Engineer: The target is a flavodoxin-like domain-containing protein from Eubacteriales.

Target sequence: MKLLVIYKSKTGFTEKYAKWISDELDCPAVSYEDLKTVNISEYDIIIFGSRIHAGRVDGLSKFKKQLEENDNKKLVVFATGATPAAAKDEIENIWKTTFPTEEQLKTPHFYMQAGLSYEKMGVGDCFIMKALAKFLSEKNSKNSVENGCEQAIRNSYDISSKEYIDPLISYIREK

Starting binder sequence: DEDREDPIDALSQFFKGLYSIFKKAGDKKSADVLEYLVDLKEQYLDGEITYKEVISRFLAKIKNN

Co-folded model of the target and the binder:
Amino acid sequence: MKLLVIYKSKTGFTEKYAKWISDELDCPAVSYEDLKTVNISEYDIIIFGSRIHAGRVDGLSKFKKQLEENDNKKLVVFATGATPAAAKDEIENIWKTTFPTEEQLKTPHFYMQAGLSYEKMGVGDCFIMKALAKFLSEKNSKNSVENGCEQAIRNSYDISSKEYIDPLISYIREK
Amino acid sequence: DEDREDPIDALSQFFKGLYSIFKKAGDKKSADVLEYLVDLKEQYLDGEITYKEVISRFLAKIKNN
Repeated sequence: MKLLVIYKSKTGFTEKYAKWISDELDCPAVSYEDLKTVNISEYDIIIFGSRIHAGRVDGLSKFKKQLEENDNKKLVVFATGATPAAAKDEIENIWKTTFPTEEQLKTPHFYMQAGLSYEKMGVGDCFIMKALAKFLSEKNSKNSVENGCEQAIRNSYDISSKEYIDPLISYIREK
Repeated sequence: DEDREDPIDALSQFFKGLYSIFKKAGDKKSADVLEYLVDLKEQYLDGEITYKEVISRFLAKIKNN
């Protein structure tokens, strides 16, 4: 079974996850911008990764139309975003927006939390994040998300982890 | 800049996620604070207020809670 990872990355987080998946599955990973350099018909499963933008997986609709011209390819989707992985209801809303029909929602999909780039944040964003960190630090009991957010704010917010690829890897290996 | 997350959109994702977590946990005080912040960011994105006003209103909300 031949696998290909195609990733559409604006922030580097999607590329980071794509390369972790590529290394773990021993398969090629190609940027969406370089898609014309590969023969999609050569592969059995296409793993498409992109960021969440405007509540949905960015570029997926356009990519699916391109994939329909290469019939019988199985599609697996992963999405990266700043939504904490523990926000299950919000993540489910993202999937329902991305896959509005029950048939479309059957496409295998996996969420991988990423972060915020402080290099692009203005001073005002930093004040908001610091105020939020203080708010979180004053709670009597914090879950792992709240602790991770507080520490990440101190060190350029990145809550990505290689472990978030594991459900996708397991899904592929069970095929 | 194409390999960087849009900071405003990413912040909105993060705040909406925290709101969802606090609401599900029944933490009404925290959910109220996050809901207020999400609303301010939406007003900013719609061009109704400046980002300086988002900051000042949020800081006041936190201090008054």

Analyst: All structures and binding outcomes here are computed predictions, not measurements.

Engineer: How would you describe the impact of the binder mutation F14L on binding?

Analyst: Positive, by the prediction. In helix 1, F14 lies against the target's P84, M129, L132, C149 and Y157, while leucine keeps only M129 and Y157. Lost contacts don't explain a gain, though a smaller hydrophobic side chain may fit more easily. F14L joins the parent sequence, the best design so far, on which each variant is built.

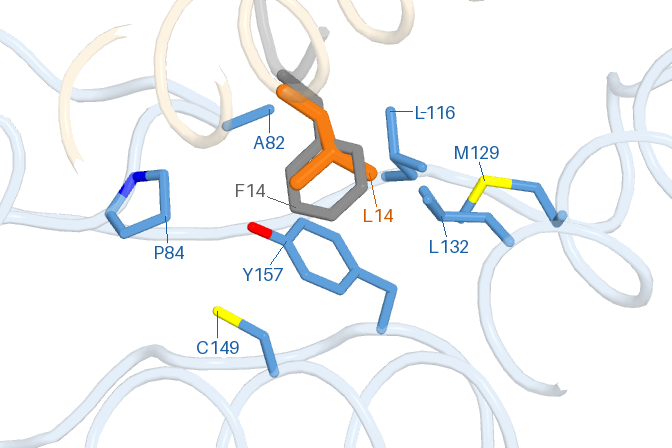
F14L, with the old side chain gray, the new one orange and target residues blue, including P84, M129, L132, C149 and Y157. Each close-up shows one of several predicted models, with close polar atoms joined by dashes; the discussion ignores those that don't recur across predictions.

Engineer: What happens to binding when the binder carries A10E+I62L+N65S?

Analyst: It is predicted to stay level, so the parent sequence stands. Position 10 trades contact with the target's L116 for a hydrogen bond to the S117 backbone. In helix 3, L62 covers the target's A131 and F135 as isoleucine does, and position 65 has no steady partner either way.

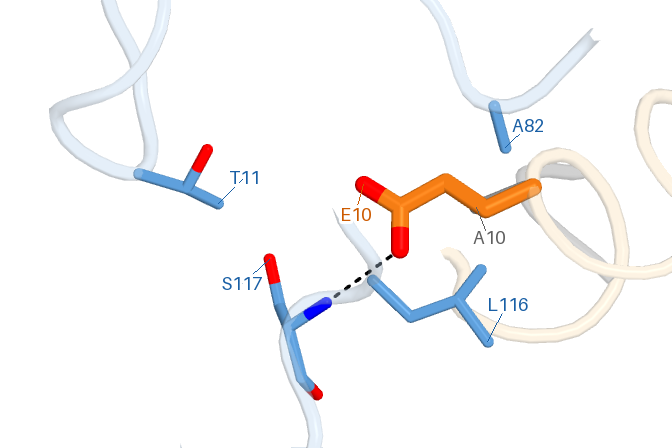
A10E beside target residues L116 and S117.

Engineer: Does L11Y+K16H+L37M leave the target bound more firmly than the parent sequence does?

Analyst: No, less firmly in the model, so it is dropped. L11 touches the target's D125 and M129, whereas tyrosine meets L116 and I128. Binder positions 16 and 37 keep their partners, which makes the bulky ring the likeliest cause, though it isn't isolated.

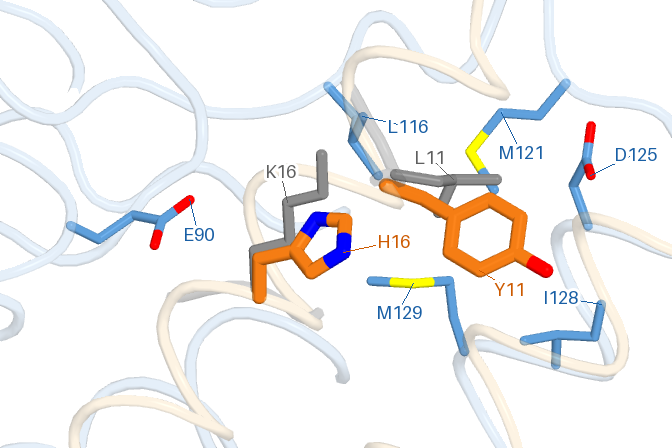
L11Y+K16H with target residues E90, L116, D125, I128 and M129.

Engineer: What is the impact of P7I+A10E?

Analyst: Positive, the prediction says, and both enter the parent sequence. Isoleucine keeps proline's contact with the target's K120 and adds M121, while E10 hydrogen-bonds to the backbone and side chain of target S117. Nearby, binder R4 and D6 gain salt bridges to target D125 and K120, respectively. Replacing proline may settle the start of helix 1, but neither mutation is seen alone.

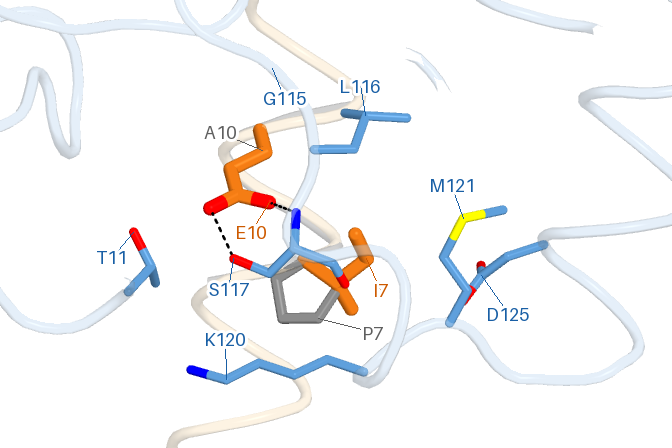
P7I+A10E with target residues L116, S117, K120 and M121.

Engineer: What happens to binding with D3K+L18I+I21M?

Analyst: It is predicted to deteriorate sharply, and none is kept. Reversing the charge at position 3 removes a salt bridge to the target's K120. I18 loses leucine's contact with target C149, and M21 exchanges target P84 for L136. The whole binder shifts, so blame is hard to assign.

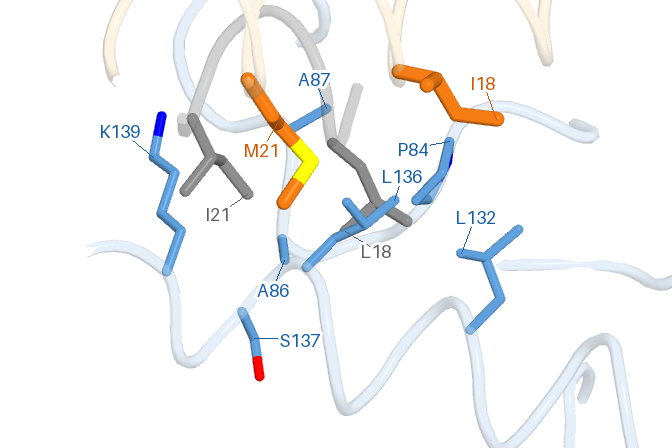
L18I+I21M among target residues P84, A86, A87, L132 and L136.

Engineer: I'm curious whether F22V+Y51N holds the target more firmly.

Analyst: No, less firmly by the prediction, so the parent sequence stays. In helix 3, Y51 rests on the target's G124, D125 and I128 and hydrogen-bonds to D125; asparagine keeps none of that. V22 retains target E146 but loses L136. Both replacements are probably too short to cover what the rings do.

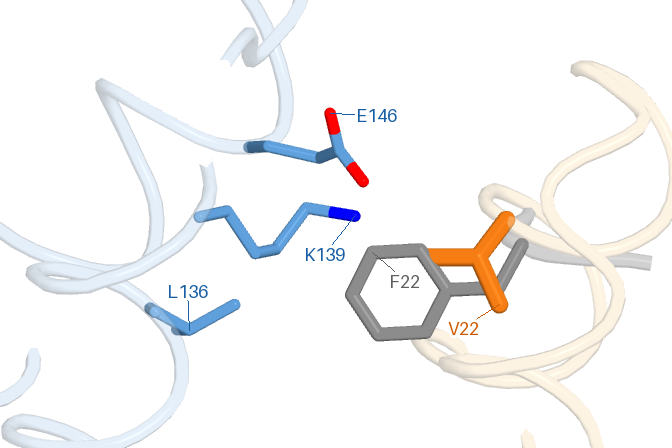
F22V near target residues L136, K139 and E146.

Engineer: How would you describe the impact of F22Y+D27N?

Analyst: Negligible in the model, and neither is carried forward. Y22 keeps the target's L136 but loses E146. In the loop after helix 1, N27 gives up a salt bridge with target K139 but also removes a negative charge close to E146. Those effects may cancel.

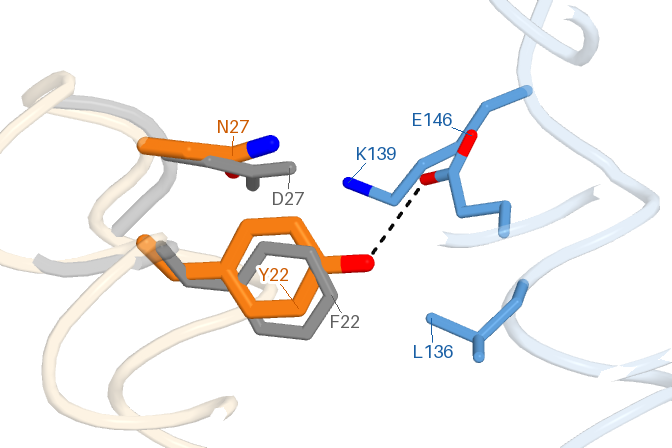
F22Y+D27N with target residues L136, K139 and E146.

Engineer: What happens when the binder carries L11Y+L18M?

Analyst: Binding is expected to deteriorate, so the variant is set aside. Y11 exchanges the target's M129 for M121, and binder L14 loses M129 too. M18 keeps target C149 and adds I153. Both variants with Y11 lose that position's contact with M129, suggesting leucine fits better.

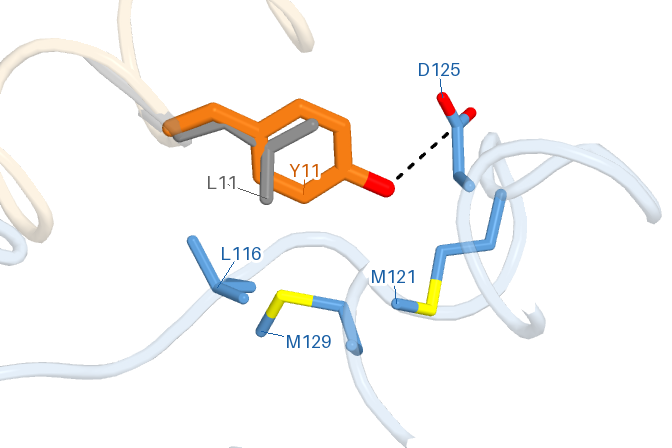
L11Y with target residues L116, M121, D125 and M129.

Engineer: Is the target bound more firmly with D3E?

Analyst: No, about as firmly, as modelled, and D3 stays. Glutamate still touches the target's K120, although the salt bridges to it from binder positions 3 and 6 disappear. Those bridges may contribute little, as is common where water competes for charges.

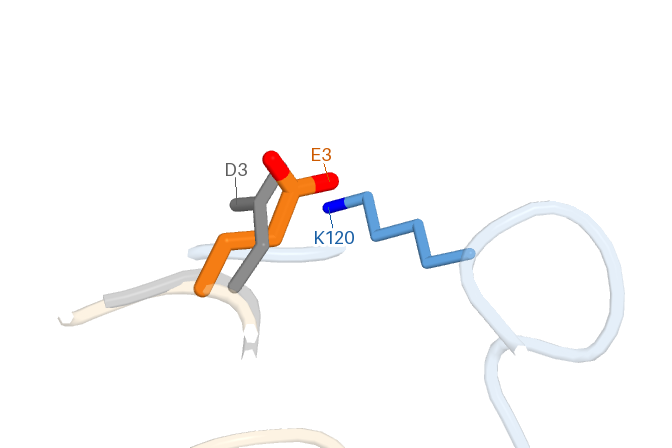
D3E beside target residue K120.

Engineer: What impact does G17H have?

Analyst: Strongly negative, by the prediction, so glycine stays. In helix 1, G17 just grazes the target's T83, P84, A87 and E90. Histidine presses against P84 and hydrogen-bonds to E90, but binder Q13 loses its backbone hydrogen bond to target T83, and D6 and E10 of the binder lose packing too. Glycine probably lets the helix approach where a large side chain has no room.

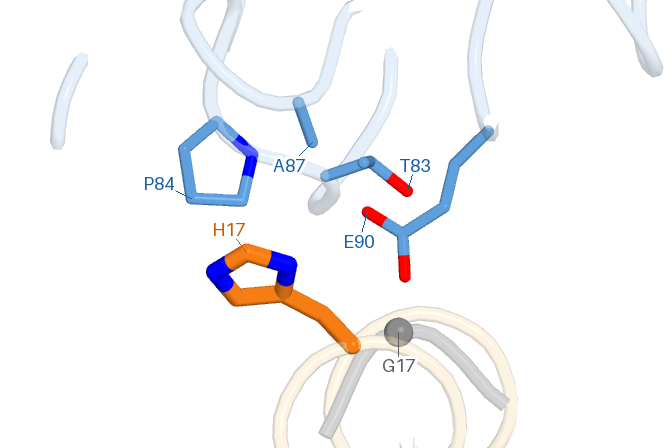
G17H with target residues T83, P84, A87 and E90.

Engineer: What happens to binding with K24Y?

Analyst: It is expected to stay level, and the parent sequence is unchanged. K24, late in helix 1, forms a salt bridge with the target's D89, while tyrosine finds no lasting partner. That bridge appears dispensable.

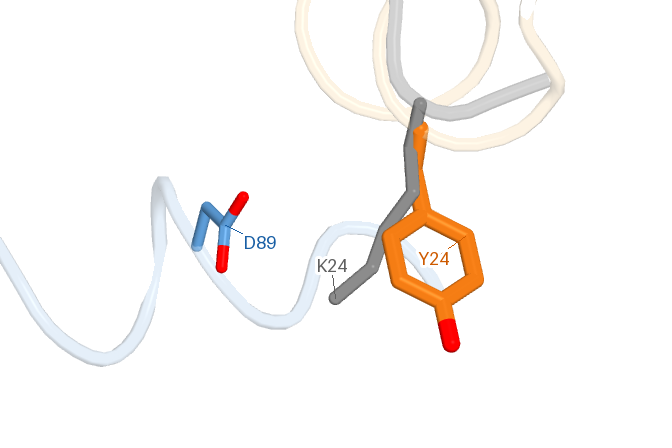
K24Y near target residue D89.

Engineer: Does I7S+L18D+L37M hold the target more firmly than the parent sequence?

Analyst: No, far less firmly in the prediction, so it is discarded. S7 hydrogen-bonds to the target's D125 but gives up K120 and M121, and M37 loses target I128. D18 only skims target C149, which leucine sits against. A charge in that largely nonpolar patch is probably costly, though all three mutations may contribute.

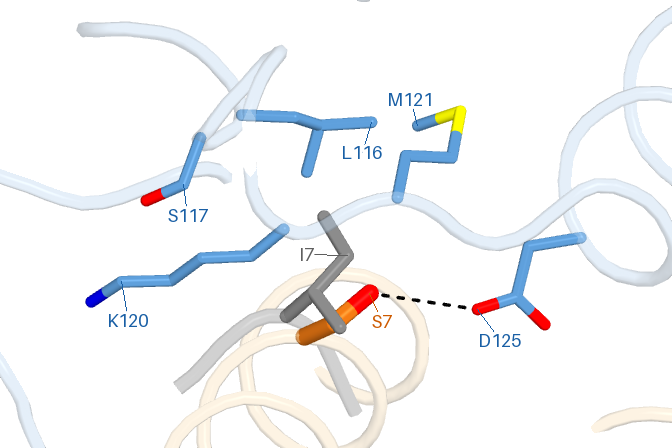
I7S with target residues K120, M121 and D125.

Engineer: How would you describe the impact of K29N?

Analyst: Negligible, as computed, so it isn't adopted. Lysine and asparagine at this helix 2 position both merely brush the target's F135, leaving little to gain or lose.

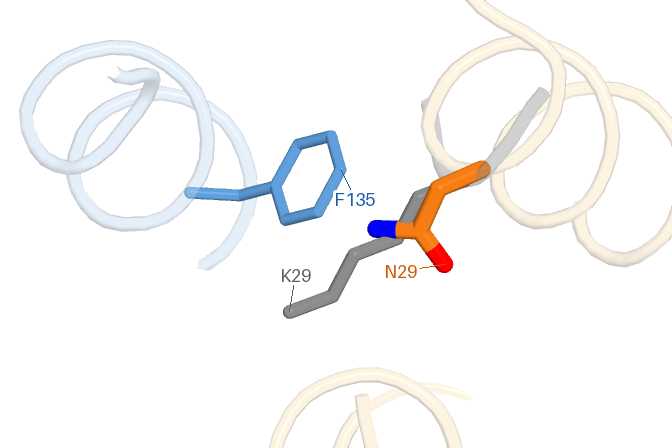
K29N near target residue F135.

Engineer: What happens when the binder carries E2L+Q13N+I62M?

Analyst: Binding is predicted to deteriorate, and the parent sequence stands. Q13 hydrogen-bonds to the backbone of the target's I52 and A82. Asparagine, one carbon shorter, apparently cannot reach them and keeps only the backbone bond to T83. L2 also loses a salt bridge to target K10, so the cost may be shared, while M62 retains target F135.

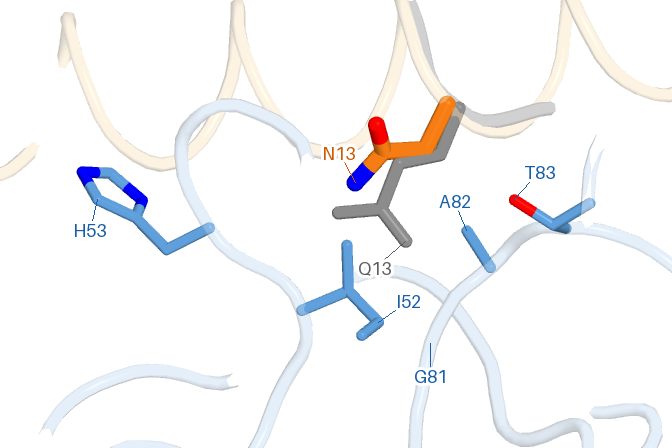
Q13N with target residues I52, A82 and T83.

Engineer: I'm curious whether D27N+K29T+S30V leaves the target bound more firmly.

Analyst: Yes, more firmly in the model, and all three join the parent sequence. N27 replaces the salt bridge to the target's K139 with hydrogen bonds to its backbone and to S141 and E146. In helix 2, T29 now touches target K139, and V30 trades serine's hydrogen bond to K139 for packing against L136 and K139, while keeping F135. D27N brings no gain alongside F22Y, so any benefit from it seems to depend on its neighbours.

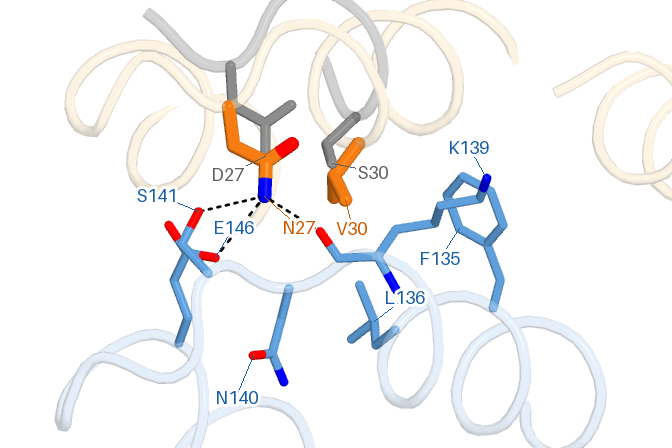
D27N+S30V with target residues F135, L136, K139, S141 and E146.

Engineer: What is the impact of I7Q+N27D+V30S?

Analyst: Strongly negative, by the prediction, so none is kept. Q7 leaves the target's L116, K120 and M121 for Y118, binder D27 and S30 make no lasting contact, and the binder shifts. Earlier parent sequences accommodate D27 and S30, so losing the hydrophobic residue at 7 may compound the reversions.

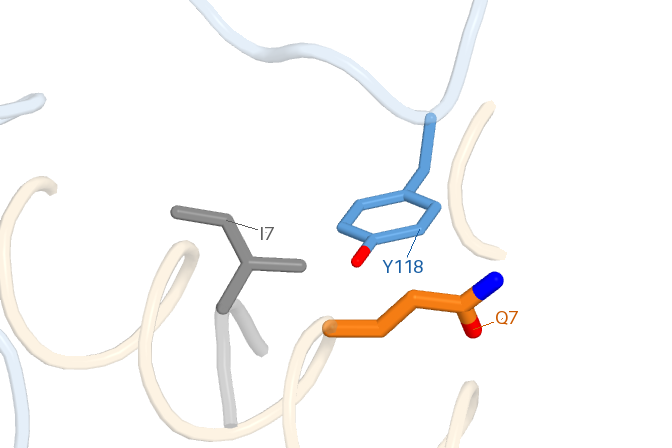
I7Q near target residue Y118, with the old binder laid onto the new pose.

Engineer: What happens to binding with L18N+L34R+K41R?

Analyst: It is predicted to deteriorate sharply, and the variant is dropped. In the parent sequence, L18 contacts the target's C149 and I153, L34 contacts target L132, and K41 grazes target D125. The variant can't be placed reliably, so its contacts are unknown. Putting polar and charged side chains in place of two leucines may disrupt the interface, the binder's fold, or both.

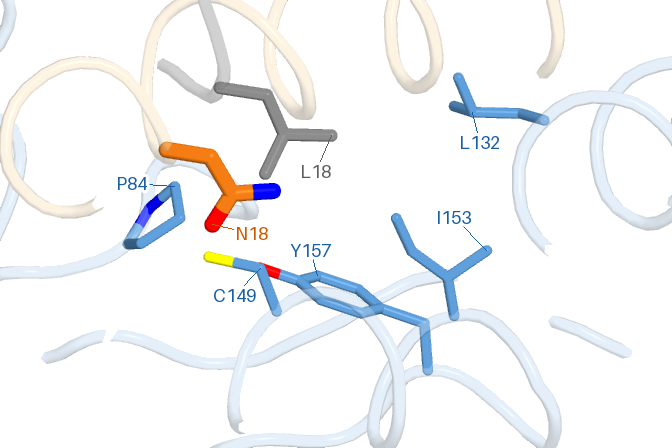
L18N with target residues L132, C149 and I153, the variant laid onto the earlier design's pose.

Engineer: Which design comes out best overall?

Analyst: The one carrying P7I+A10E+F14L+D27N+K29T+S30V. It is predicted to bind far better than the start, with a confidently modelled interface.

Final sequence: DEDREDIIDELSQLFKGLYSIFKKAGNKTVADVLEYLVDLKEQYLDGEITYKEVISRFLAKIKNN

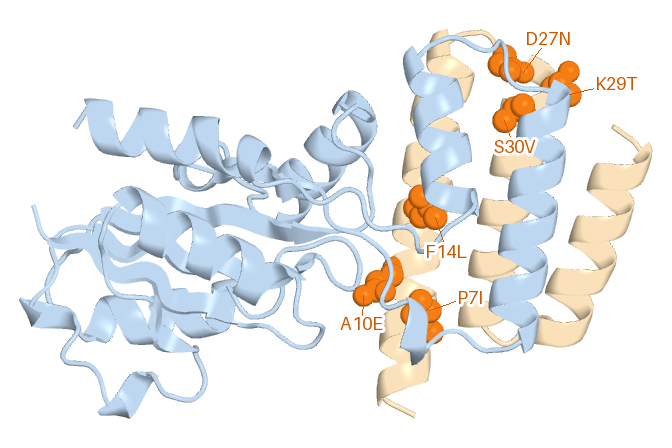
The final complex, with the target pale blue, the binder pale orange and side chains that differ from the start as orange spheres.

Engineer: What does this target want from a binder?

Analyst: The predictions favor a hydrophobic face on helix 1. Binder I7, L11 and L14 cover the target's L116, M121 and M129, with leucine preferred to phenylalanine at 14, while binder L18 and F22 reach the target's L136, C149 and I153. On the other helices, V30, L34 and the aromatic Y51 line the target helix from G124 to K139.

They also favor polar side chains that reach specific partners: E10 to target S117, Q13 to the target backbone at I52 and A82, and N27, alongside T29 and V30, to target K139, S141 and E146. The salt bridges from binder positions 3 and 24 seem to matter less.

They argue for keeping glycine at 17, and against tyrosine at 11, polar residues at 7, 18 or 34, and shorter side chains at 13, 22 or 51. The preferences at 14 and 17 come from single mutations; most of the others rest on combined mutations and are less certain.